Client: The target is the DUF5666 domain-containing protein from Verrucomicrobiota.
Target sequence: MNLIYGEIVEVEVEDGMRFGNVTVSGAMKKVSLDLVQDVKKGDKVLLCDGVAIAKSNDSQITNFGNHVLGDSR
Starting nanobody, numbered sequentially along the chain: QVQLVESGGGLVQAGGSLRLSCAASGSDKIFNTMGWYRQAPGKQREVVATSFSPDFIIYADSVKGRFTISRDNDKNTVDLQMNNLKPEDTADYYCRATDLLPGWILIFYWGQGTQVTVSS

The two are predicted to dock like this:
Amino acid sequence: MNLIYGEIVEVEVEDGMRFGNVTVSGAMKKVSLDLVQDVKKGDKVLLCDGVAIAKSNDSQITNFGNHVLGDSR
Amino acid sequence: QVQLVESGGGLVQAGGSLRLSCAASGSDKIFNTMGWYRQAPGKQREVVATSFSPDFIIYADSVKGRFTISRDNDKNTVDLQMNNLKPEDTADYYCRATDLLPGWILIFYWGQGTQVTVSS
């Protein structure tokens, strides 16, 4: 599982769900924005398998990792 | 061709527990994500939990510590164990799976939903 960054170009709503057109390595990609809040054009997001999981920030990446690896309950 | 079918919804008293299950048919592939969304009457659909892998799971803050998602790749299922249920958890619950195919083709699959009602 690889994490990659993208930059939001446009936010769209389809069937009540939020999507983003995001630049990844110079190419435009459609991604899901359902897991992130208050994102807008120009924001950088961390992507996992076509889904944005955090806005770009060293603290956000670290906090997100802790959130994901919570005890196996 | 891919179909997601939810089960396990019902009526439960506050403080109780319920286990939802979602079975995928029409594909042998392991999806990139499997997860649960919910929609209460008059509200927008919201994420409950998303599993990227058995060890990489994101929960909504409102369910963290109470709900647990799990996947069974042999049965191609994703389950949601809901504990300490509250009336605000009342909603239609939807299973969702995603595939990210070569060429960055992002495909979404949705179940038809299962109703959960939590009484006080």
């Amino acid at each position: 599982m690889n994490l990659i960054y993208g930059e939001i170009v446009e936010v769209e709503v389809e069937d009540g769900m939020r999507f983003g057109n995001v630049t990844v390595s110079g190419a435009m990609k459609k991604v899901s924005l359902d897991l992130v809040q208050d994102v807008k054009k120009g924001d950088k997001v961390l992507l996992c398998d076509g889904v944005a999981i955090a806005k770009s920030n060293d603290s956000q990446i670290t906090n997100f990792g802790n959130h994901v690896l919570g005890d196996s309950r | 061709q891919v179909q997601l079918v939810e089960s396990g919804g019902g009526l439960v008293q506050a403080g109780g527990s319920l286990r939802l299950s979602c079975a995928a048919s029409g594909s042998d592939k392991i999806f990139n994500t499997m997860g649960w969304y919910r929609q209460a009457p008059g509200k927008q659909r919201e994420v409950v939990a998303t599993s990227f892998s058995p060890d990489f799971i994101i929960y909504a803050d409102s369910v963290k510590g109470r709900f647990t998602i799990s996947r069974d790749n042999d049965k191609n299922t994703v389950d949601l164990q809901m504990n300490n249920l509250k009336p605000e958890d009342t909603a239609d619950y939807y299973c969702r799976a995603t595939d990210l195919l070569p060429g960055w083709i992002l495909i979404f699959y949705w179940g038809q939903g299962t109703q959960v009602t939590v009484s006080s």
All structures here are computed models, and every effect on binding comes from a computed interface score, not from an experiment.

Client: The first step makes D55G and Y59H in CDR2 and L100I in CDR3. The parent, meaning the best design so far, is the starting nanobody. How does the variant compare?

Consultant: It underperforms the parent by a wide margin in silico, so the parent stays. In the parent, Asp55 and Tyr59 have no steady contact with the target, while Leu100 packs against the target's Asp49. The variant has no confidently predicted pose, so its own contacts can't be read. Isoleucine is as hydrophobic as leucine but shaped differently, which may matter at position 100. With three edits made together, though, none can be singled out.

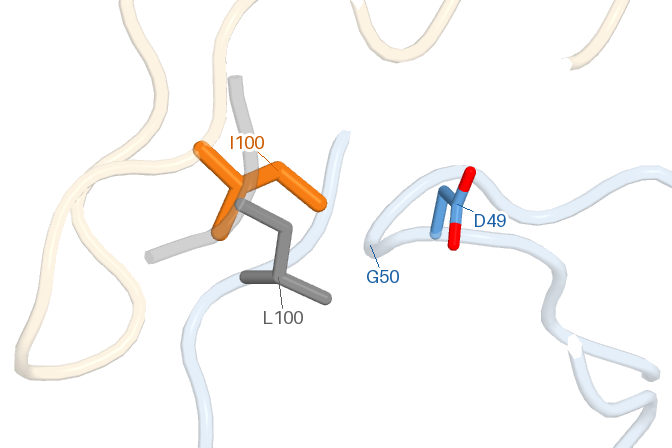
L100I in close-up, with the old side chain in gray, the new one in orange and the target's Asp49 and Gly50 in blue. In every panel, a dashed line is a polar contact in that particular model; the discussion ignores those that don't recur across predictions.

Client: The next step combines I57Y and I58S in CDR2 with W104K in CDR3. What happens?

Consultant: Predicted binding is sharply reduced, and the parent is kept. Ile57 has no steady contact to lose, but Ile58 packs on the target's Ile53. Trp104 does much more: it covers the target's Ile4, Lys29, Val31, Leu47 and Gly50, and hydrogen-bonds to the backbone of Lys30. No reliable pose emerges for the variant. A likely problem is that Lys104 puts a positive charge near the target's Lys29 and gives up a large hydrophobic surface, but the three edits aren't separated.

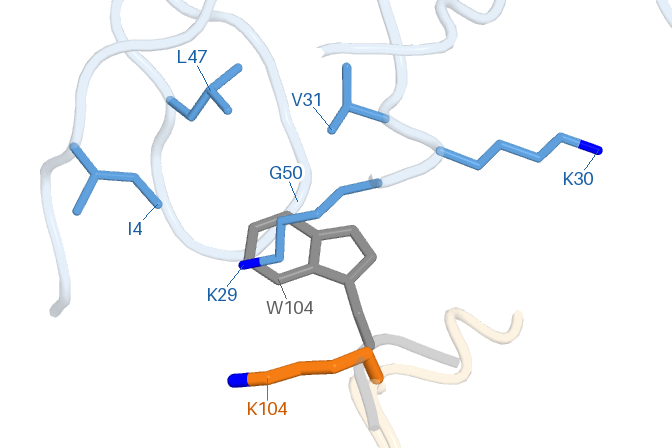
W104K, shown with the target's Ile4, Lys29, Lys30, Val31, Leu47 and Gly50.

Client: Now three CDR2 edits: T50I, I57N and Y59R. Do they help or hurt?

Consultant: Together they are expected to help, and all three carry forward into a new parent. Ile50 still packs on the target's Leu35, as Thr50 did, and positions 57 and 59 have no steady contact before or after. Elsewhere, the binder's Val47 gains packing on the target's Asp34, while Trp104 loses Ile4. Isoleucine probably suits Leu35 better because it is more hydrophobic than threonine. Beyond that, the contacts explain little, and the credit can't be divided.

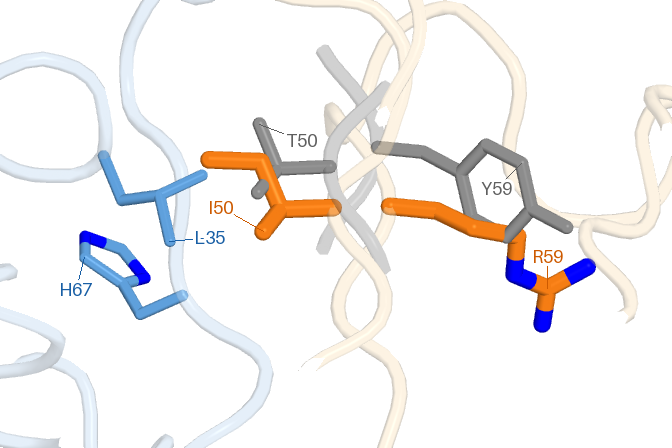
T50I and Y59R, with the target's Leu35 and His67.

Client: A single CDR3 edit follows, L100S. What is its effect?

Consultant: This one underperforms the parent in silico, clearly though not drastically, and isn't carried forward. Leu100 packs on the target's Asp49, whereas Ser100 makes only slight contact with it. Trp104 regains its packing on the target's Ile4, but that doesn't make up the difference. Since this edit stands alone, the loss belongs to it. Serine is smaller and more polar, so it probably fills the space beside Asp49 poorly.

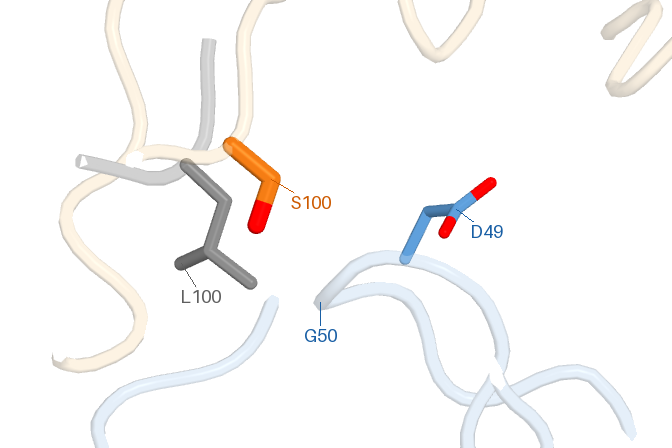
L100S beside the target's Asp49 and Gly50.

Client: Another lone edit, this time in CDR2: F52I. Does the parent change?

Consultant: No, the parent holds, because predicted binding is greatly reduced. Phe52 packs on four target residues: Leu35, Cys48, Val51 and Ile53. Ile52 keeps only Cys48, and the neighboring Phe56 loses its own packing on Cys48. Both side chains are hydrophobic, so the likely shortfall is size: isoleucine is too small to span the patch that the phenylalanine ring covers. No other edit shares the blame.

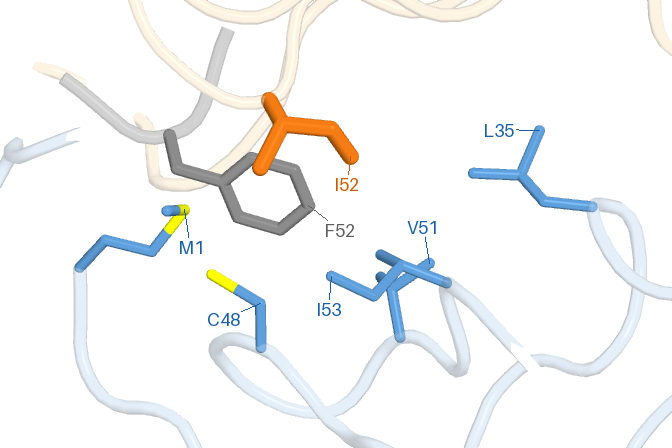
F52I against the target's Met1, Leu35, Cys48, Val51 and Ile53.

Client: What if F52I is joined by I50F, also in CDR2, and F108N in CDR3?

Consultant: The combination falls far short of the parent in silico and is dropped. In the parent, Ile50 packs on the target's Leu35, Phe52 on its four-residue patch, and Phe108 on the target's Phe19. The variant's pose can't be trusted, so the replacements' contacts stay unknown. F52I is already predicted to be damaging by itself. Asparagine is also a doubtful partner for Phe19, being polar and lacking an aromatic ring, but the shares of I50F and F108N remain open.

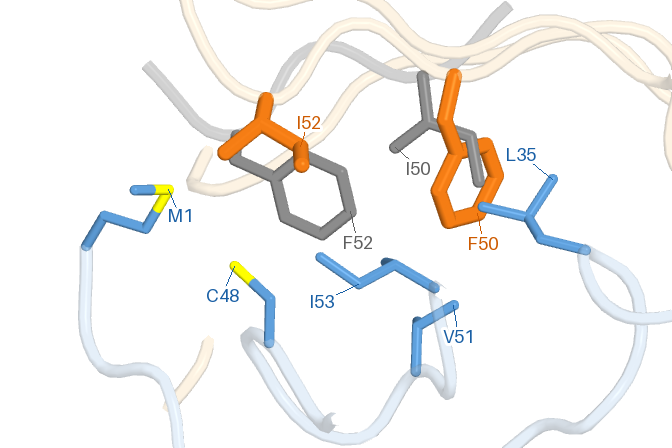
F52I and I50F, with the target's Met1, Leu35, Cys48, Val51 and Ile53.

Client: Next is L106M in CDR3, on its own. How does it do?

Consultant: It outperforms the parent in silico and becomes the new parent. Leu106 packs on the target's Val31. Met106 exchanges that for light contacts with the target's Ser32, Asp49, Gly50 and Val51. Meanwhile Trp104 gains packing on the target's Ile4 and Val24. Methionine is longer and more flexible than leucine, which may let this part of CDR3 settle better and give the tryptophan a fuller fit.

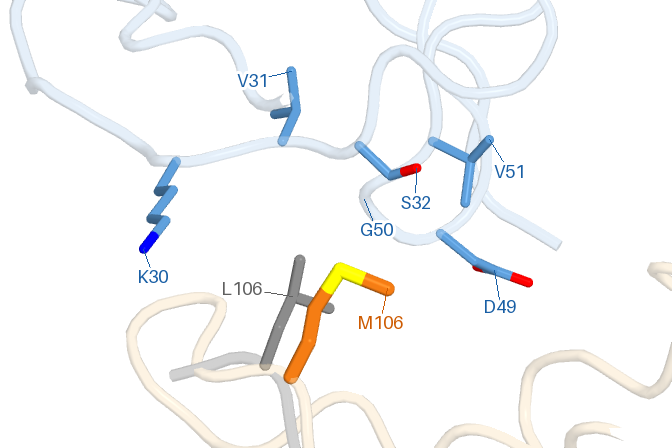
L106M near the target's Lys30, Val31, Ser32, Asp49, Gly50 and Val51.

Client: The following step has T33V in CDR1 with F56Y and N57R in CDR2. Better or worse?

Consultant: Much worse by prediction, so none of the three is kept. Thr33 lightly touches the target's Val51, and Asn57 lightly touches Asp71 and Ser72. Phe56 is the main contact, packing on the target's Met1, Cys48, Ile53 and Val68. No confident pose comes back for the variant. Tyrosine's added hydroxyl may sit badly in such a hydrophobic spot, but this is tentative, as the edits come as a set.

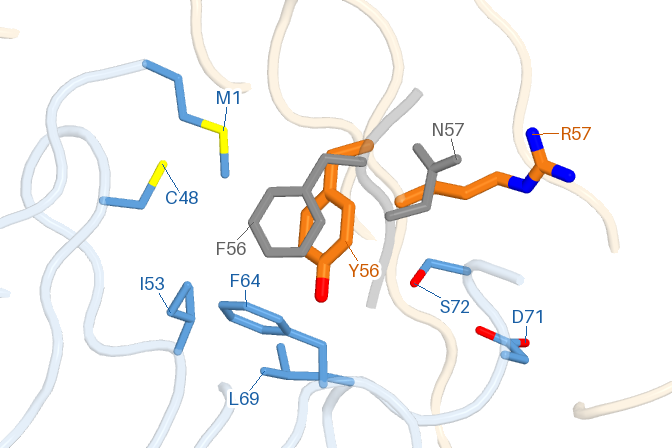
F56Y and N57R, with the target's Met1, Cys48, Ile53, Phe64, Leu69, Asp71 and Ser72.

Client: What about T33H in CDR1, R59Y in CDR2 and G103E in CDR3?

Consultant: Predicted binding is improved, and the set becomes the new parent. His33 hydrogen-bonds to the backbone of the target's Asp49 and packs on Asp49 and Val51, where Thr33 only brushed Val51. Glu103 forms a salt bridge with the target's Lys29, a natural match of opposite charges that glycine can't offer. Met106 also gains packing on Val31. There are costs: Arg59 had a salt bridge and a backbone hydrogen bond to the target's Asp71, which Tyr59 lacks, and Asn32 no longer packs on Asp49. The gains seem to outweigh them, though no edit is tested alone.

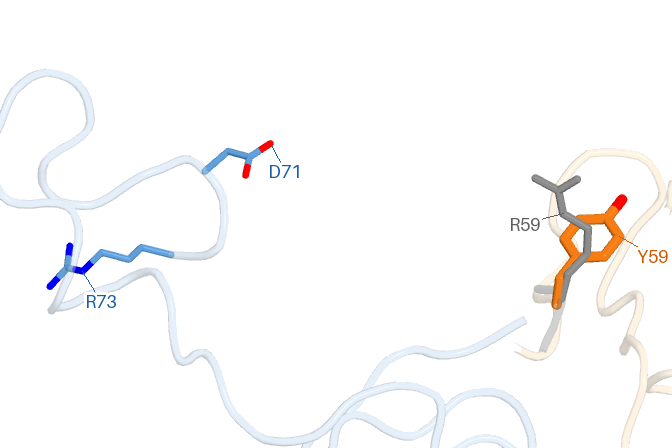
R59Y, drawn with the target's Asp71 and Arg73.

Client: Now I58Y in CDR2 with L100N and W104E in CDR3. Where does that land?

Consultant: Far below the parent in silico, so the parent is unchanged. Here the pose shifts. Tyr58 still packs on the target's Leu35, as Ile58 did, but Asn100 only grazes Asp49 and Gly50. Glu104 forms a salt bridge with Lys29 yet loses Trp104's packing on Ile4, Val24, Val31 and Leu47. Glu103 loses its own salt bridge to that same lysine, and Val47 loses Asp34. One charge pair probably can't replace so much hydrophobic contact, although the edits aren't separated.

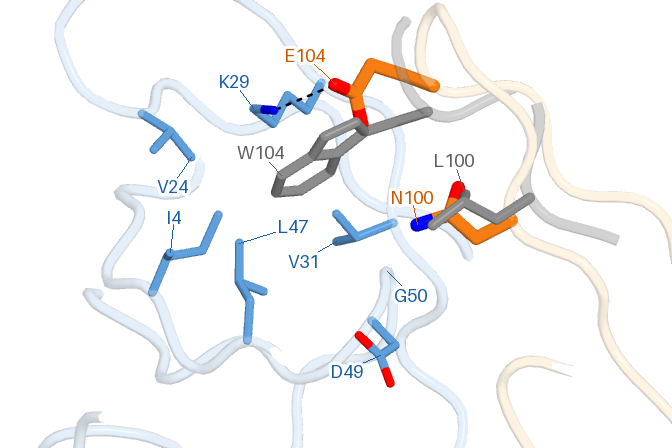
W104E and L100N, with the target's Ile4, Val24, Lys29, Val31, Leu47, Asp49 and Gly50.

Client: Then H33Y in CDR1, F52L in CDR2 and W104Q in CDR3. What is the verdict?

Consultant: The set is expected to hurt badly, and the parent remains. It alters three contact residues at once: His33 at the target's Asp49 and Val51, Phe52 on the Leu35, Cys48, Val51 and Ile53 patch, and Trp104 over Ile4, Val24, Lys29, Val31 and Leu47. The prediction settles on no dependable pose. Glutamine is polar and much smaller than tryptophan, so it likely leaves the hydrophobic part of that surface uncovered. How much each edit contributes is unclear.

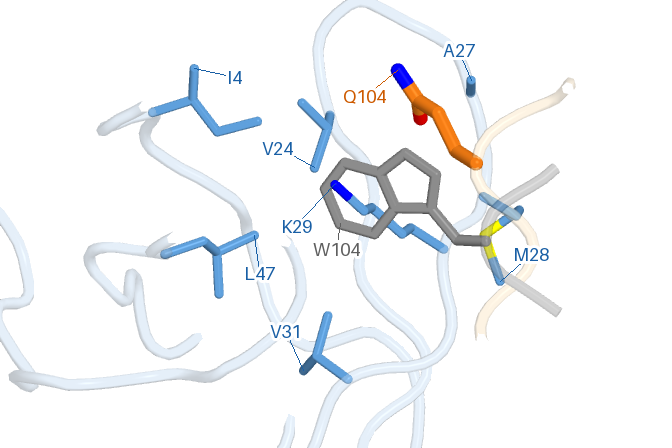
W104Q, with the target's Ile4, Val24, Ala27, Met28, Lys29, Val31 and Leu47.

Client: H33Y also appears with I50T in CDR2 and E103G in CDR3. How does that version fare?

Consultant: It trails the parent by a large margin in silico and goes no further. Two of these edits restore starting residues, Thr50 and Gly103. At stake are His33's hydrogen bond and packing at the target's Asp49, Ile50's packing on Leu35, and Glu103's salt bridge with Lys29. The variant's pose is too uncertain to show what replaces them. Glycine has no side chain to pair with Lys29, so that attraction is surely gone, but the damage can't be assigned to one edit.

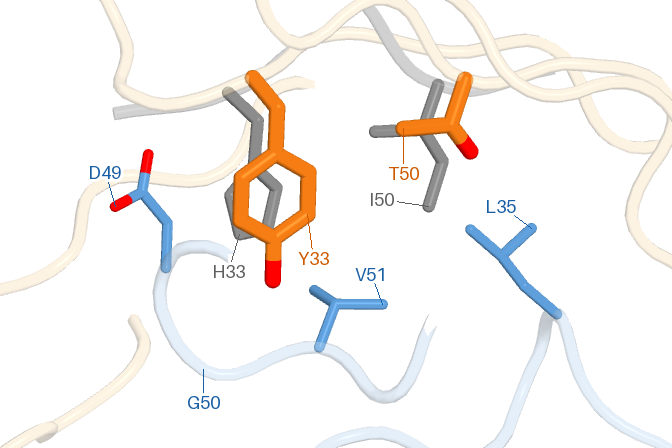
H33Y and I50T, with the target's Leu35, Asp49, Gly50 and Val51.

Client: Consider N32Y in CDR1, F52V in CDR2 and W104Y in CDR3. Does this set beat the parent?

Consultant: It doesn't; predicted binding drops steeply and the parent stands. Asn32 only touches the target's Asp49 lightly, so the larger stakes are Phe52 and Trp104 on their hydrophobic patches. Again, the model gives no pose worth interpreting. Valine is much smaller than phenylalanine, and tyrosine, though aromatic, is smaller and more polar than tryptophan. Reduced coverage is therefore a reasonable guess, with the edits' shares unresolved.

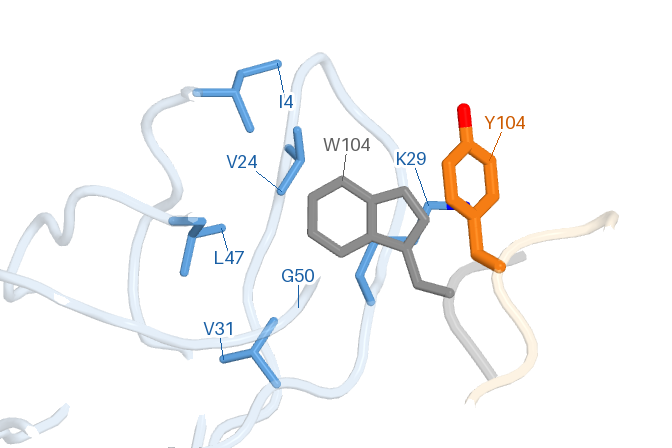
W104Y laid onto the earlier design's pose, with the target's Ile4, Val24, Lys29, Val31, Leu47 and Gly50.

Client: And N32E in CDR1, I50T in CDR2 and L100W in CDR3?

Consultant: That trio underperforms heavily in silico and is set aside. Asn32 and Leu100 both sit by the target's Asp49, the first with light contact and the second packing on it, while Ile50 packs on Leu35. The variant yields no trustworthy pose. Glu32 would bring a negative charge close to Asp49, which is also negative, so repulsion may contribute. The swaps at 50 and 100 could matter just as much.

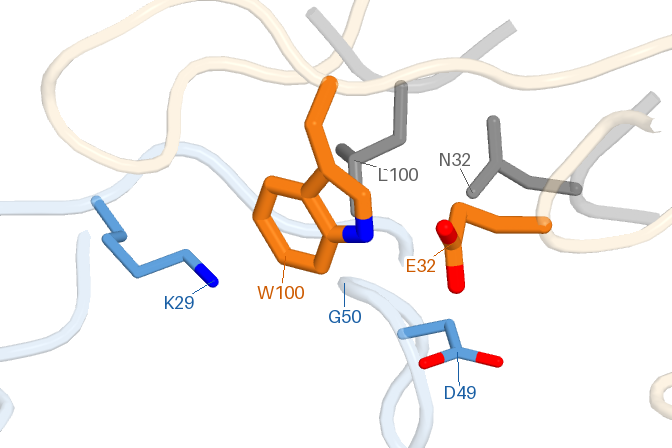
L100W and N32E, with the target's Lys29, Asp49 and Gly50.

Client: Next come N32D and H33K in CDR1, plus W104E in CDR3. What is predicted?

Consultant: A severe loss, leaving the parent in place. Asn32's light touch on the target's Asp49, His33's hydrogen bond and packing there, and Trp104's broad coverage are all altered, and no pose is predicted with confidence. Lys33 and Glu104 would each have an oppositely charged target residue nearby, Asp49 and Lys29. Charge matching alone evidently doesn't rescue the set, perhaps because glutamate can't cover the hydrophobic surface under Trp104.

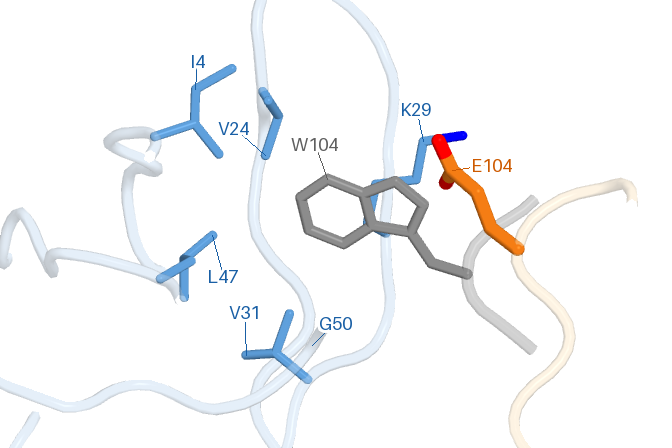
W104E laid onto the earlier design's pose, with the target's Ile4, Val24, Lys29, Val31, Leu47 and Gly50.

Client: What do F56R and I58W in CDR2 and F108L in CDR3 do together?

Consultant: They reduce predicted binding strongly, and the parent is retained. Arg56 keeps the target's Met1 but loses Cys48 and Ile53, as expected when a charged chain replaces a hydrophobic ring. Trp58 packs on Leu35, just as Ile58 did. Leu108 has no steady contact, so Phe19 is lost. Further away, His33 stops packing on Asp49, Val47 on Asp34, and Met106 on Val31. The edits' separate effects stay unknown.

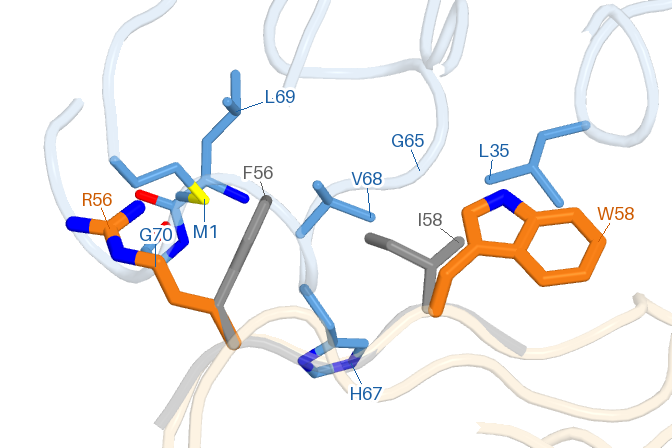
F56R and I58W, with the old binder laid onto the new pose and the target's Met1, Leu35, Gly65, His67, Val68, Leu69 and Gly70.

Client: Which design is best overall?

Consultant: The parent formed by T33H, R59Y and G103E. Against the starting nanobody it carries T33H, T50I, I57N, G103E and L106M, with Tyr59 back in place. It far outperforms the start in silico, and its interface is predicted with confidence.
Best design: QVQLVESGGGLVQAGGSLRLSCAASGSDKIFNHMGWYRQAPGKQREVVAISFSPDFNIYADSVKGRFTISRDNDKNTVDLQMNNLKPEDTADYYCRATDLLPEWIMIFYWGQGTQVTVSS

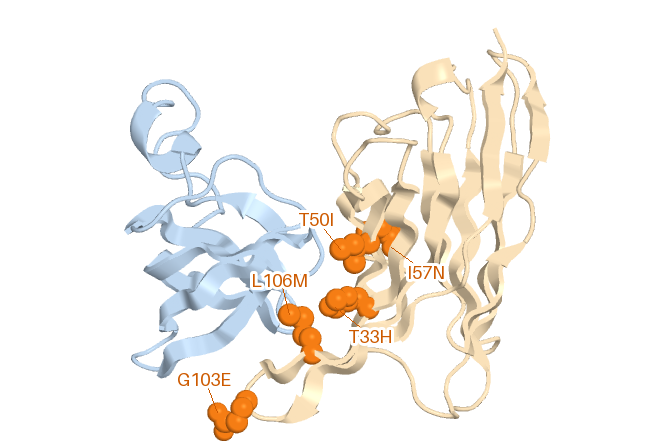
The whole final complex, with the target in pale blue, the binder in pale orange and the side chains that differ from the start as orange spheres.

Client: What does this target want from a binder?

Consultant: The predictions favor large hydrophobic side chains on its strands, framed by a few well-placed polar contacts. Phe52 is the best-supported case, since F52I alone is strongly damaging. Trp104 covers the widest patch, and every set replacing it with Lys, Glu, Gln or Tyr does far worse, though always alongside other edits. Phe56 and Phe108 look worth keeping on similar, equally mixed evidence.

At position 100, keep leucine: serine alone is worse, and the sets with Ile, Asn or Trp also fail. Methionine at 106 is favored by a single-edit comparison. Isoleucine at 50 suits Leu35, but its benefit is never isolated.

For polar contacts, His33 at Asp49 and Glu103 at Lys29 arrive together in an improved design, so their separate worth is uncertain. Tyr37 and Arg96 both engage the target's Asp34, and neither is ever varied. Position 59 seems tolerant, as both Arg and Tyr occur in improved designs.

Avoid trading broad hydrophobic contact for a lone charge, and be wary of adding negative charge beside Asp49 or positive charge beside Lys29.